The starting design was an antibody Fv modelled against the cyclin N-terminal domain of Candida albicans G2/mitotic-specific cyclin-4, with its heavy chain (HC) making most of the contact and its light chain (LC) the rest.

Target sequence: EIFNYLHELENKFTPDPNYMDFQDDLKWEMRAVLIDWVVQVHARFNLFSETLYLTVNYIDRFLSKRRVSLSRFQLVGAVALFIAAKYEEINCPTVQEIAYMADNAYSIDEFLKAERFMIDVLEFDL

Starting Fv: VH: QVQLQESGPGLVKPSQTLSLTCSFSGFSASISTSNMGWIRQPSGKGLEWLAYISSFDVIHYNPSLKSRLTISKDTSKNQVSLKITSVTAADTAVYFCARAERRTLDYWGQGTLVTVSS VL: DIQMTQSTSSLSASVGDRVTITCRASQRINKNLAWYQQKPGKAVKLLIYYASSLQSGVPSRFSGSGSGTDYTLTISSLQQEDFATYFCQQYEEFPLTFGQGTKLEIK

Co-folded model of the target and the binder:
């Protein structure tokens, strides 16, 4: 229910509404799975609703600009949440905590490198 | 409703490879978007987790069997499979597949008995 | 690896009784704990997740509690259909591990 609502909101944001046509390995149903996972992580850490909206926006903007393999797709979600949380939260989850929620599929070094890459792609003012 | 059905050989000789298949069906059931696991239960004993594959294709194996296990998905058949190589009598058990939600196993199959015997 | 211990392997009770089944983890698991019910000839059923959250379709007489290393499953008024084996499972980390099970038998 909330997942379907969040999915609809993501379609309303300014990213390319057809960005999945650009993606080689991803489909819209896989985005729904990623957003559901992000919602679960967000709830686990009791983050602000603003953090969730930013995370979804970052995911969609990033996928509009870069091709992502399925094996890296969860990393995109995890990094987007981490960046959004650092911006919005007083008590941001650690990179170790985020890595745990991703079943440790990615090393801490991979997370930190992906974070710098996403900041650059999204042109954030640090 | 989600339905899971295990399929296996029933009887396997020692040193051979045990191959199991789990068919995933029901409304909105898609192996490509689901987390799946395999669990076994030797007769009169507890449950032992074997393998897990996430909707993002992240794989985890029980380290006590890790070198003998292979889990895979076949999205065209909506199936998940488990292979166990070099089986012994200790691998005799009822084998279950299950769908996972946040690593909990929210839907289980009925299980299939596999006996390893000469 | 996290070991899960259910110290009671068998427990006898009568219909209407309040029953408590315990589970202990070898290290903290942050409420990442599930309870399952197994009856012969039936699929295993998830009852409780996140230590205390009731799975959809599970009767409200089932409840879970606990934190840290110590967790319990409670059946507030035992029904005939509740005689089964109950397993706890941690999902804090891989490998996923189960308790040995507690068989609930009719008195």
């Amino acid at each position: 229910e909330i997942f379907n609502y969040l999915h609809e909101l993501e379609n309303k944001f300014t990213p390319d509404p057809n960005y999945m046509d650009f993606q080689d390995d991803l489909k819209w149903e896989m985005r729904a799975v990623l957003i559901d996972w992000v919602v679960q992580v967000h709830a686990r850490f009791n983050l602000f609703s603003e953090t969730l909206y930013l995370t979804v926006n970052y995911i969609d903007r990033f996928l509009s600009k870069r091709r992502v393999s399925l094996s890296r797709f969860q990393l995109v979600g995890a990094v987007a949440l981490f960046i959004a949380a650092k911006y919005e939260e007083i008590n941001c989850p650690t990179v170790q905590e985020i890595a745990y929620m991703a079943d440790n599929a990615y090393s801490i070094d991979e997370f930190l490198k992906a974070e710098r890459f996403m900041i650059d792609v999204l042109e954030f003012d640090l | 409703q989600v339905q899971l059905q295990e399929s296996g050989p029933g009887l396997v000789k020692p040193s051979q490879t045990l191959s199991l298949t789990c068919s995933f069906s029901g409304f909105s059931a898609s192996i490509s978007t689901s987390n799946m696991g395999w669990i076994r239960q030797p007769s009169g004993k507890g449950l032992e987790w074997l393998a897990y594959i996430s909707s993002f294709d992240v794989i985890h194996y029980n380290p006590s069997l890790k070198s003998r296990l292979t889990i895979s998905k076949d999205t065209s058949k909506n199936q998940v499979s488990l292979k166990i190589t070099s089986v012994t009598a200790a691998d005799t058990a009822v084998y279950f597949c299950a769908r996972a939600e946040r690593r909990t196993l929210d839907y289980w199959g009925q299980g299939t008995l596999v006996t390893v015997s000469s | 690896d996290i070991q899960m211990t259910q110290s009671t392997s068998s427990l006898s009770a009568s219909v209407g009784d309040r029953v408590t089944i315990t589970c202990r983890a070898s290290q903290r698991i942050n409420k990442n704990l599930a309870w399952y019910q197994q009856k012969p000839g039936k699929a295993v059923k998830l009852l409780i997740y996140y230590a205390s959250s009731l799975q959809s379709g599970v009767p409200s007489r089932f409840s879970g509690s606990g934190s840290g290393t110590d967790y319990t499953l409670t059946i507030s008024s035992l029904q005939q259909e509740d005689f089964a084996t109950y397993f706890c499972q941690q999902y804090e980390e891989f490998p996923l591990t189960f308790g040995q099970g507690t068989k609930l038998e009719i008195k």

Every structure and effect described here was computed, and none was confirmed by experiment. Numbering is sequential along each chain, not Kabat or IMGT.

On the target's helices, HC S32 and T33 met E29, HC F56 lay against V33, L34, F73 and Q74, and HC E101 and R102 hydrogen-bonded to Q40. HC R103 formed a salt bridge with D103 in a target loop, and LC E92 bonded to target Y100.

The first mutant, HC V58F in CDR-H2, lowered predicted affinity. The valine had rested against target A105, and with phenylalanine the complex had no reliable pose. The ring may have been too large for that spot.

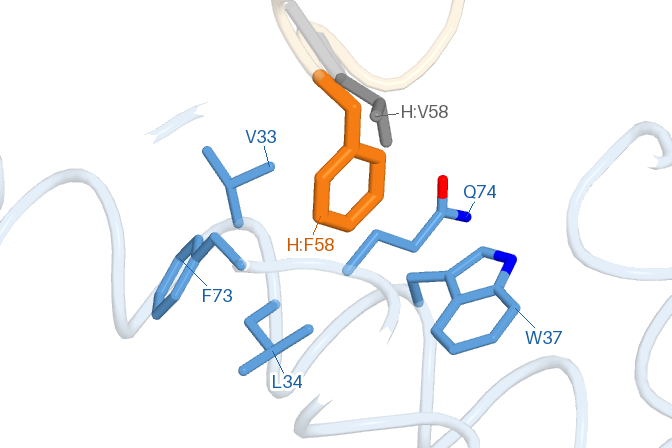
HC V58F with target V33, L34, W37, F73 and Q74, the old binder laid onto the new pose (old side chain gray, new orange, target blue). Throughout, dashed lines are the polar contacts of just the one model drawn; the description keeps to bonds found in a majority of the models.

HC T33S in CDR-H1, computed against the start, came out positive for binding and became the working design. Threonine had leaned on target E29 and V33, whereas serine only grazed V33. Elsewhere, HC Y52 gained a hydrogen bond to target D103, HC F56 reached target W37, and HC E101 no longer sat near the like charge of target D36. Removing a methyl group probably let the Fv seat better, despite lost contacts at HC R102 and LC E92.

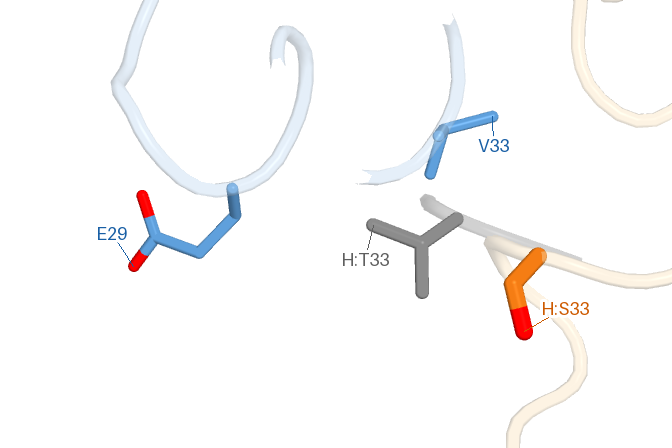
HC T33S beside target E29 and V33.

With HC Y52H/R103F engineered in, the Fv was predicted to be a far looser partner. Both original side chains had held target D103, by hydrogen bond and salt bridge respectively. No dependable pose emerged, plausibly because that carboxylate had lost its partners.

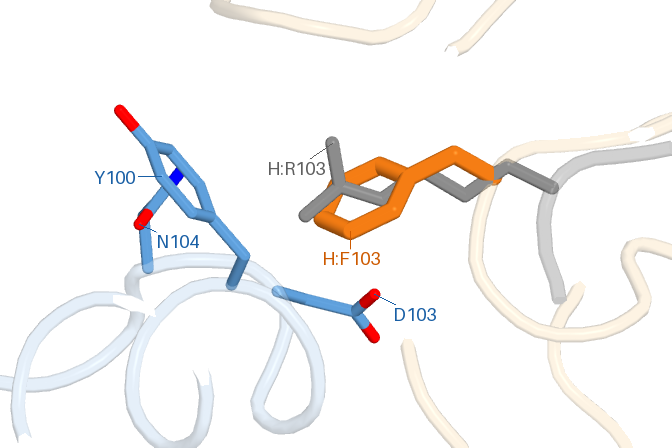
HC R103F near target Y100, D103 and N104.

When the binder carried HC S33T/LC N30S, its modelled affinity fell. Threonine returned to target E29 and V33, the new HC Y52 and F56 contacts vanished, and HC E101 again approached target D36. LC position 30 made no lasting contact either way, so the restored methyl was the likely cause.

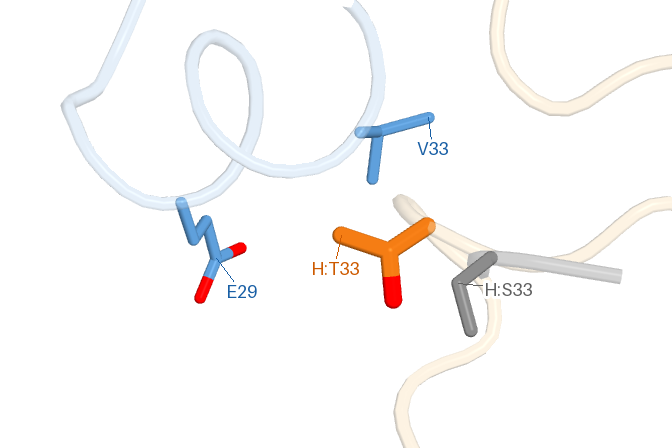
HC S33T beside target E29 and V33.

The computed outcome for HC R102F/LC Y91V was strongly positive, and both mutations were kept. In CDR-H3, arginine had only brushed target Q40 and M101, while phenylalanine settled against Q40, V41, R44 and M101. A neutral ring should suit those nonpolar surfaces better than a positive charge near target R44. LC position 91, in CDR-L3, kept its backbone hydrogen bond to target Y100, which LC N32 now also leaned on. The gain could not be divided between the two mutations.

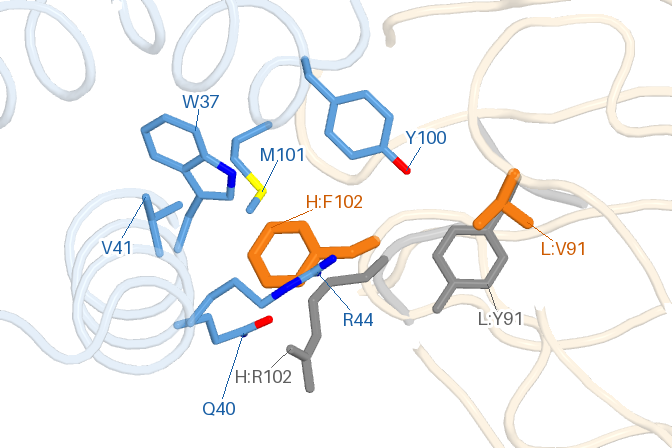
HC R102F/LC Y91V among target W37, Q40, V41, R44, Y100 and M101.

Introducing HC T104V left an essentially unchanged partner in the prediction, and it was not kept. Neither side chain at this CDR-H3 position steadily touched the target, although neighbouring HC R103 picked up a hydrogen bond to target N104.

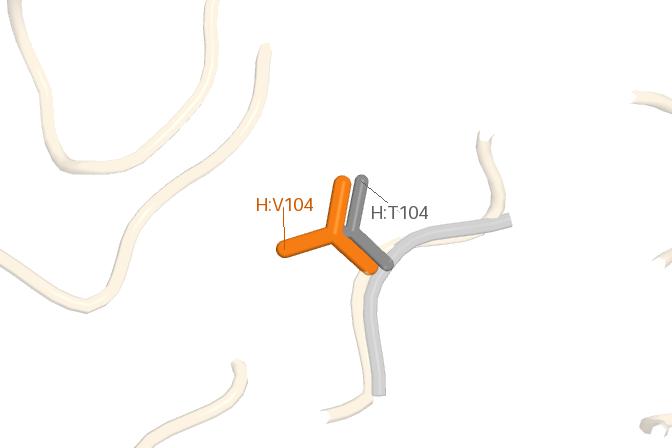
HC T104V, with no target residue close enough to draw.

With HC F102L, expected affinity dropped. Leucine retained target M101 but gave up Q40, V41 and R44, suggesting that the ring's breadth mattered in this background.

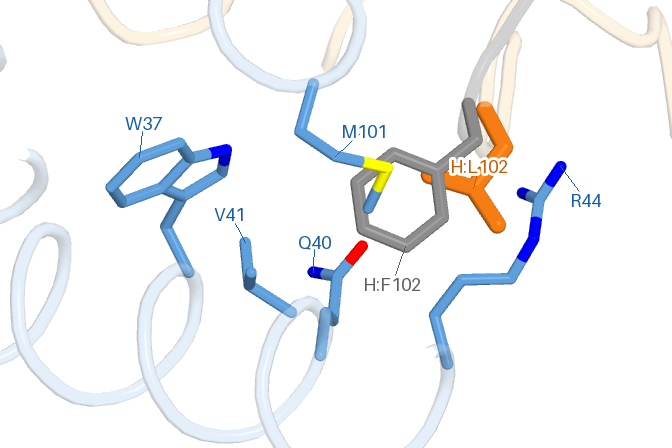
HC F102L among target W37, Q40, V41, R44 and M101.

Against the working design, HC S54N/LC V91Y computed as negative for binding. The CDR-H2 asparagine added a hydrogen bond to target D103, and the LC backbone bond to target Y100 survived. However, HC F102 left target Q40 and V41 and picked up Y100. The bulky tyrosine may have nudged it, though neither mutation was tested alone.

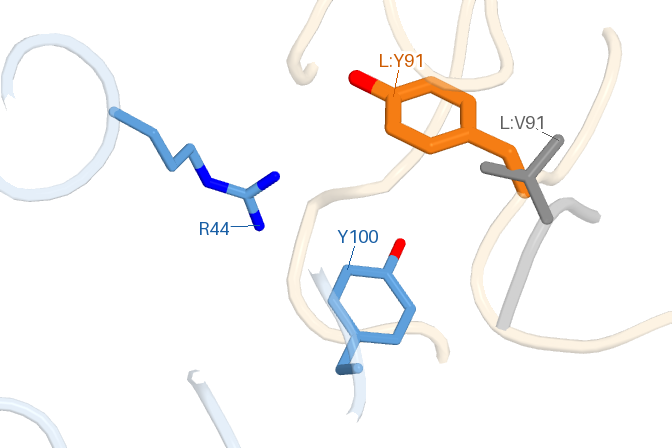
LC V91Y near target R44 and Y100.

Building in HC R103L made the Fv a much looser predicted partner. Leucine still lay against target Y100, but could supply neither the hydrogen bond to its backbone nor the salt bridge to target D103. HC H60 also lost its bond to that aspartate's backbone. This single mutation pointed to arginine's charged head as the important part.

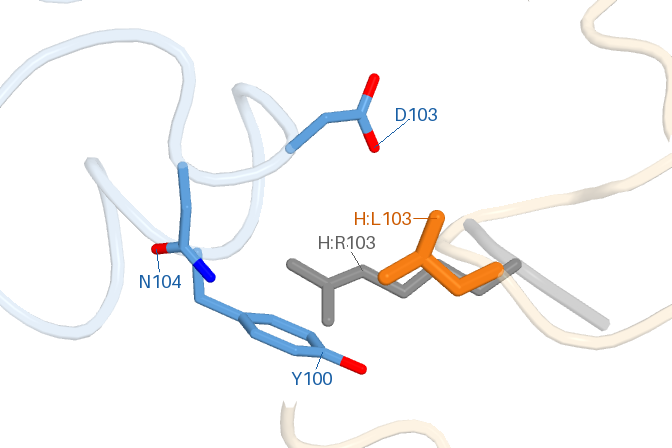
HC R103L near target Y100, D103 and N104.

Carrying HC S32L/E101D, the binder rose slightly in predicted affinity and became the new working design. In CDR-H1, serine had been just skimming target V33, while leucine covered both E29 and V33. HC position 101 scarcely reached target Q40 with either acid. The added nonpolar contact was a plausible explanation, but was not isolated.

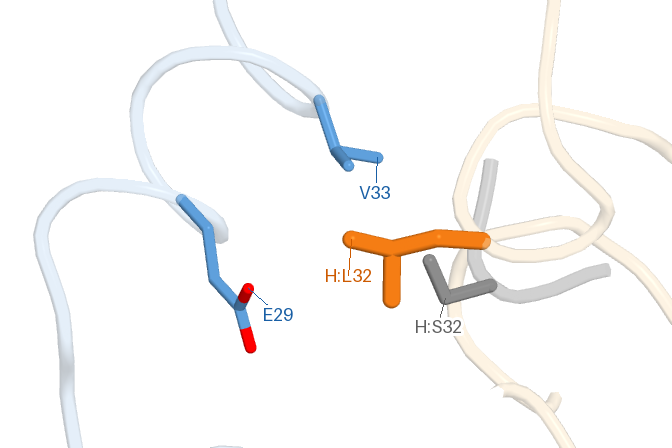
HC S32L beside target E29 and V33.

For LC N32M/V91W, the computed result was strongly negative. The CDR-L1 asparagine had both hydrogen-bonded to and rested on target Y100, whereas methionine lay against target R44. Tryptophan kept the backbone bond to target Y100, but HC F102 again slipped off target Q40 and V41. Both the lost polar contact and crowding could have contributed.

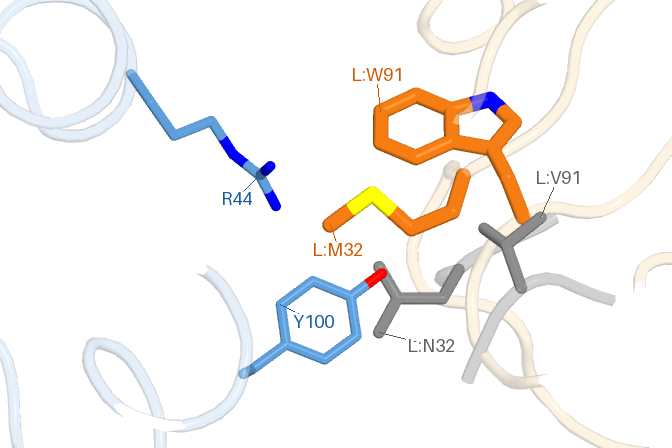
LC N32M/V91W near target R44 and Y100.

Once HC Y52H/R103M was introduced, the target had a far weaker partner in the model. Methionine touched target Y100 and D103 without arginine's polar bonds, and histidine hardly reached D103. New contacts from HC F102 and LC Y50 to target R44 apparently did not compensate.

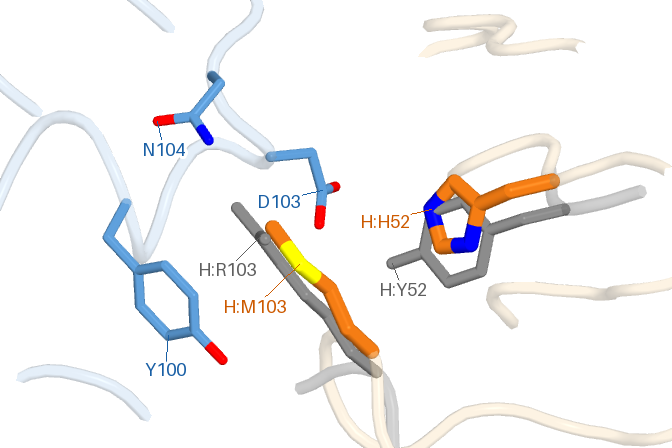
HC Y52H/R103M near target Y100, D103 and N104.

With HC L32A/M36V, predicted affinity held steady, and the working design stayed as it was. Alanine gave up target E29 and only grazed V33, while HC position 36 had no stable target contact before or after. The leucine's packing therefore seemed a minor contribution at most.

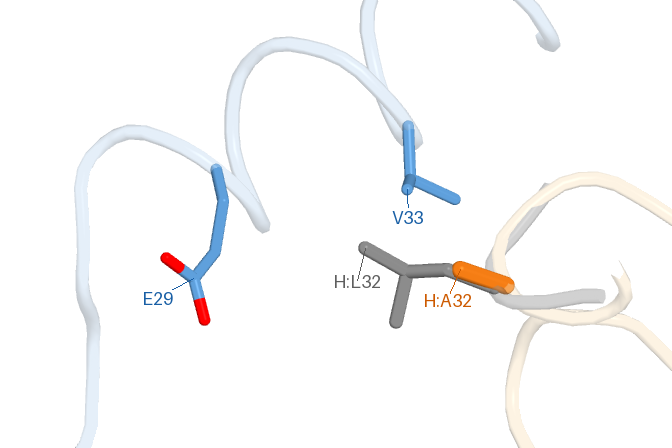
HC L32A beside target E29 and V33.

HC Y52H/R103I computed as sharply unfavourable. Isoleucine lay against target Y100 and D103, but the salt bridge and the tyrosine's hydrogen bond were gone. The pose shifted, bringing HC N35 to target D103 and HC D101 to target R44, at the cost of contacts made by HC V58, HC H60 and LC N32.

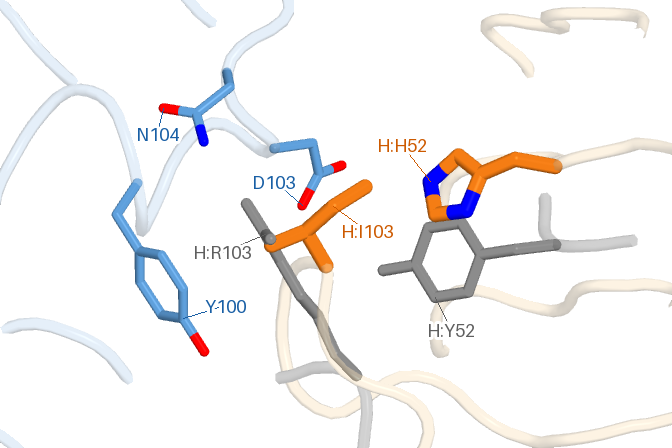
HC Y52H/R103I near target Y100, D103 and N104.

Engineered into the current working design, HC F102L gave a partner of about the same predicted strength. Phenylalanine here had covered target W37, Q40, V41 and M101, while leucine met R44 and M101. LC N32 and Y50 gained contacts with target R44, which may explain why the swap cost less than before. Phenylalanine was retained.

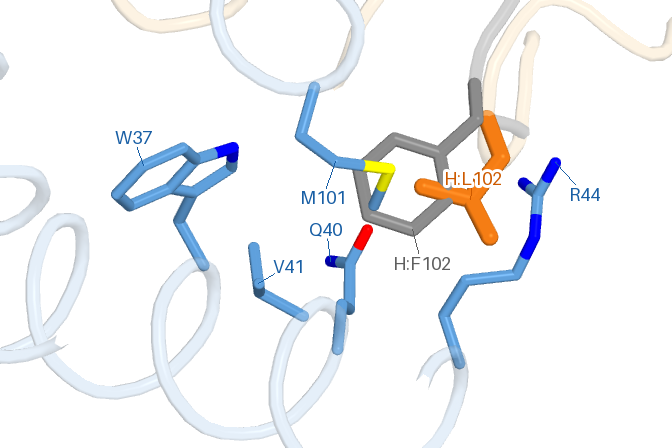
HC F102L with target W37, Q40, V41, R44 and M101.

When the binder carried HC F56L/F102I, modelled affinity declined. The CDR-H2 leucine kept target V33, L34, W37 and Q74 but missed F73, and isoleucine reached only target R44 and M101. New CDR-H1 contacts with target A32 and D36 did not appear to offset this, and either missing ring could have been responsible.

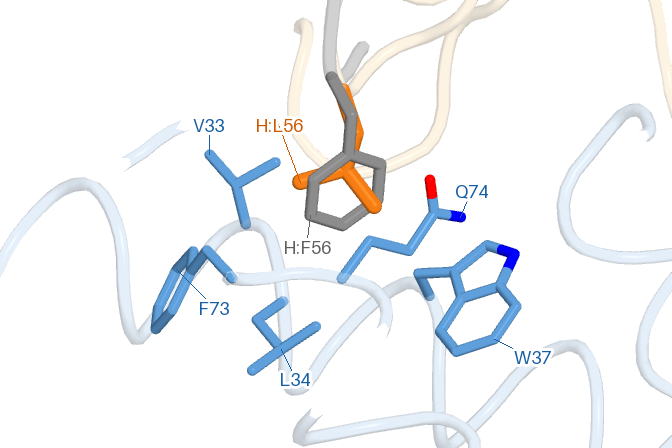
HC F56L among target V33, L34, W37, F73 and Q74.

Compared with the working design, HC R103H was computed to be negative for binding. Histidine rested on target Y100 and hydrogen-bonded to D103, but lost the salt bridge and the bond to the Y100 backbone. LC N32 also let go of target Y100. Keeping a polar link may be why this mostly neutral residue cost less than leucine had.

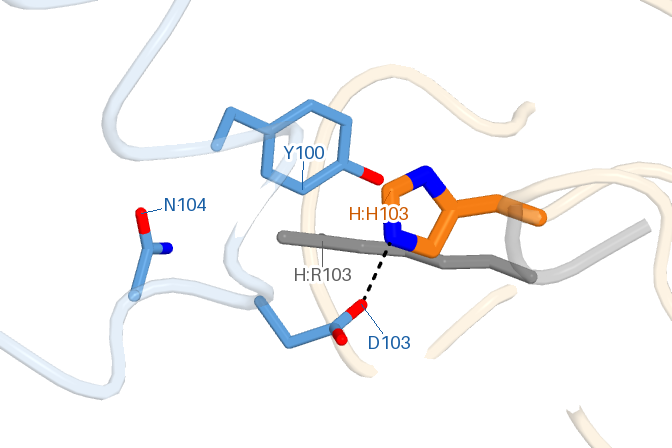
HC R103H near target Y100, D103 and N104.

The best design overall was HC S32L/T33S/E101D/R102F with LC Y91V. It was predicted to bind far better than the start, with a confidently modelled interface.

Final Fv: VH: QVQLQESGPGLVKPSQTLSLTCSFSGFSASILSSNMGWIRQPSGKGLEWLAYISSFDVIHYNPSLKSRLTISKDTSKNQVSLKITSVTAADTAVYFCARADFRTLDYWGQGTLVTVSS VL: DIQMTQSTSSLSASVGDRVTITCRASQRINKNLAWYQQKPGKAVKLLIYYASSLQSGVPSRFSGSGSGTDYTLTISSLQQEDFATYFCQQVEEFPLTFGQGTKLEIK

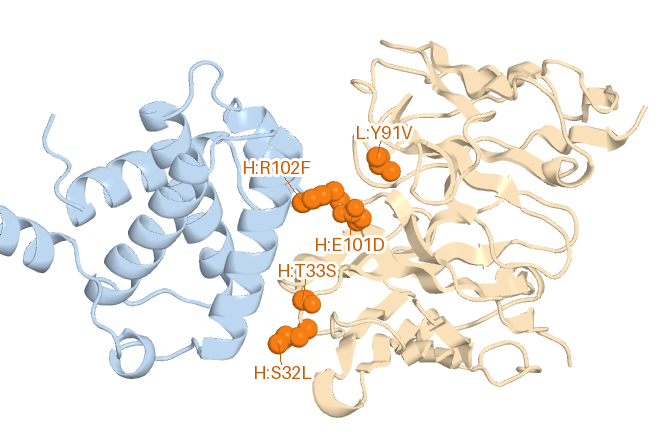
The final complex, with the target pale blue, the binder pale orange and side chains that differ from the start as orange spheres.

Above all, the predictions favoured arginine at HC 103, pairing with target D103 and bonding to the Y100 backbone. Every mutant that replaced it did worse. HC Y52 and H60 added hydrogen bonds to the same aspartate, and LC N32 held target Y100, although none of these was changed alone. On the helices, the models favoured phenylalanine at HC 56 for the patch around target V33, L34, W37 and F73, and at HC 102 for the one around target V41 and M101, where leucine was tolerated in only one background.

Smaller residues fared better at the supporting positions: serine at HC 33 and valine at HC 58 and LC 91. Leucine at HC 32 looked optional. The predictions argued against an uncharged residue at HC 103, threonine at HC 33 and phenylalanine at HC 58, and, on the evidence of paired mutations only, against a large aromatic at LC 91.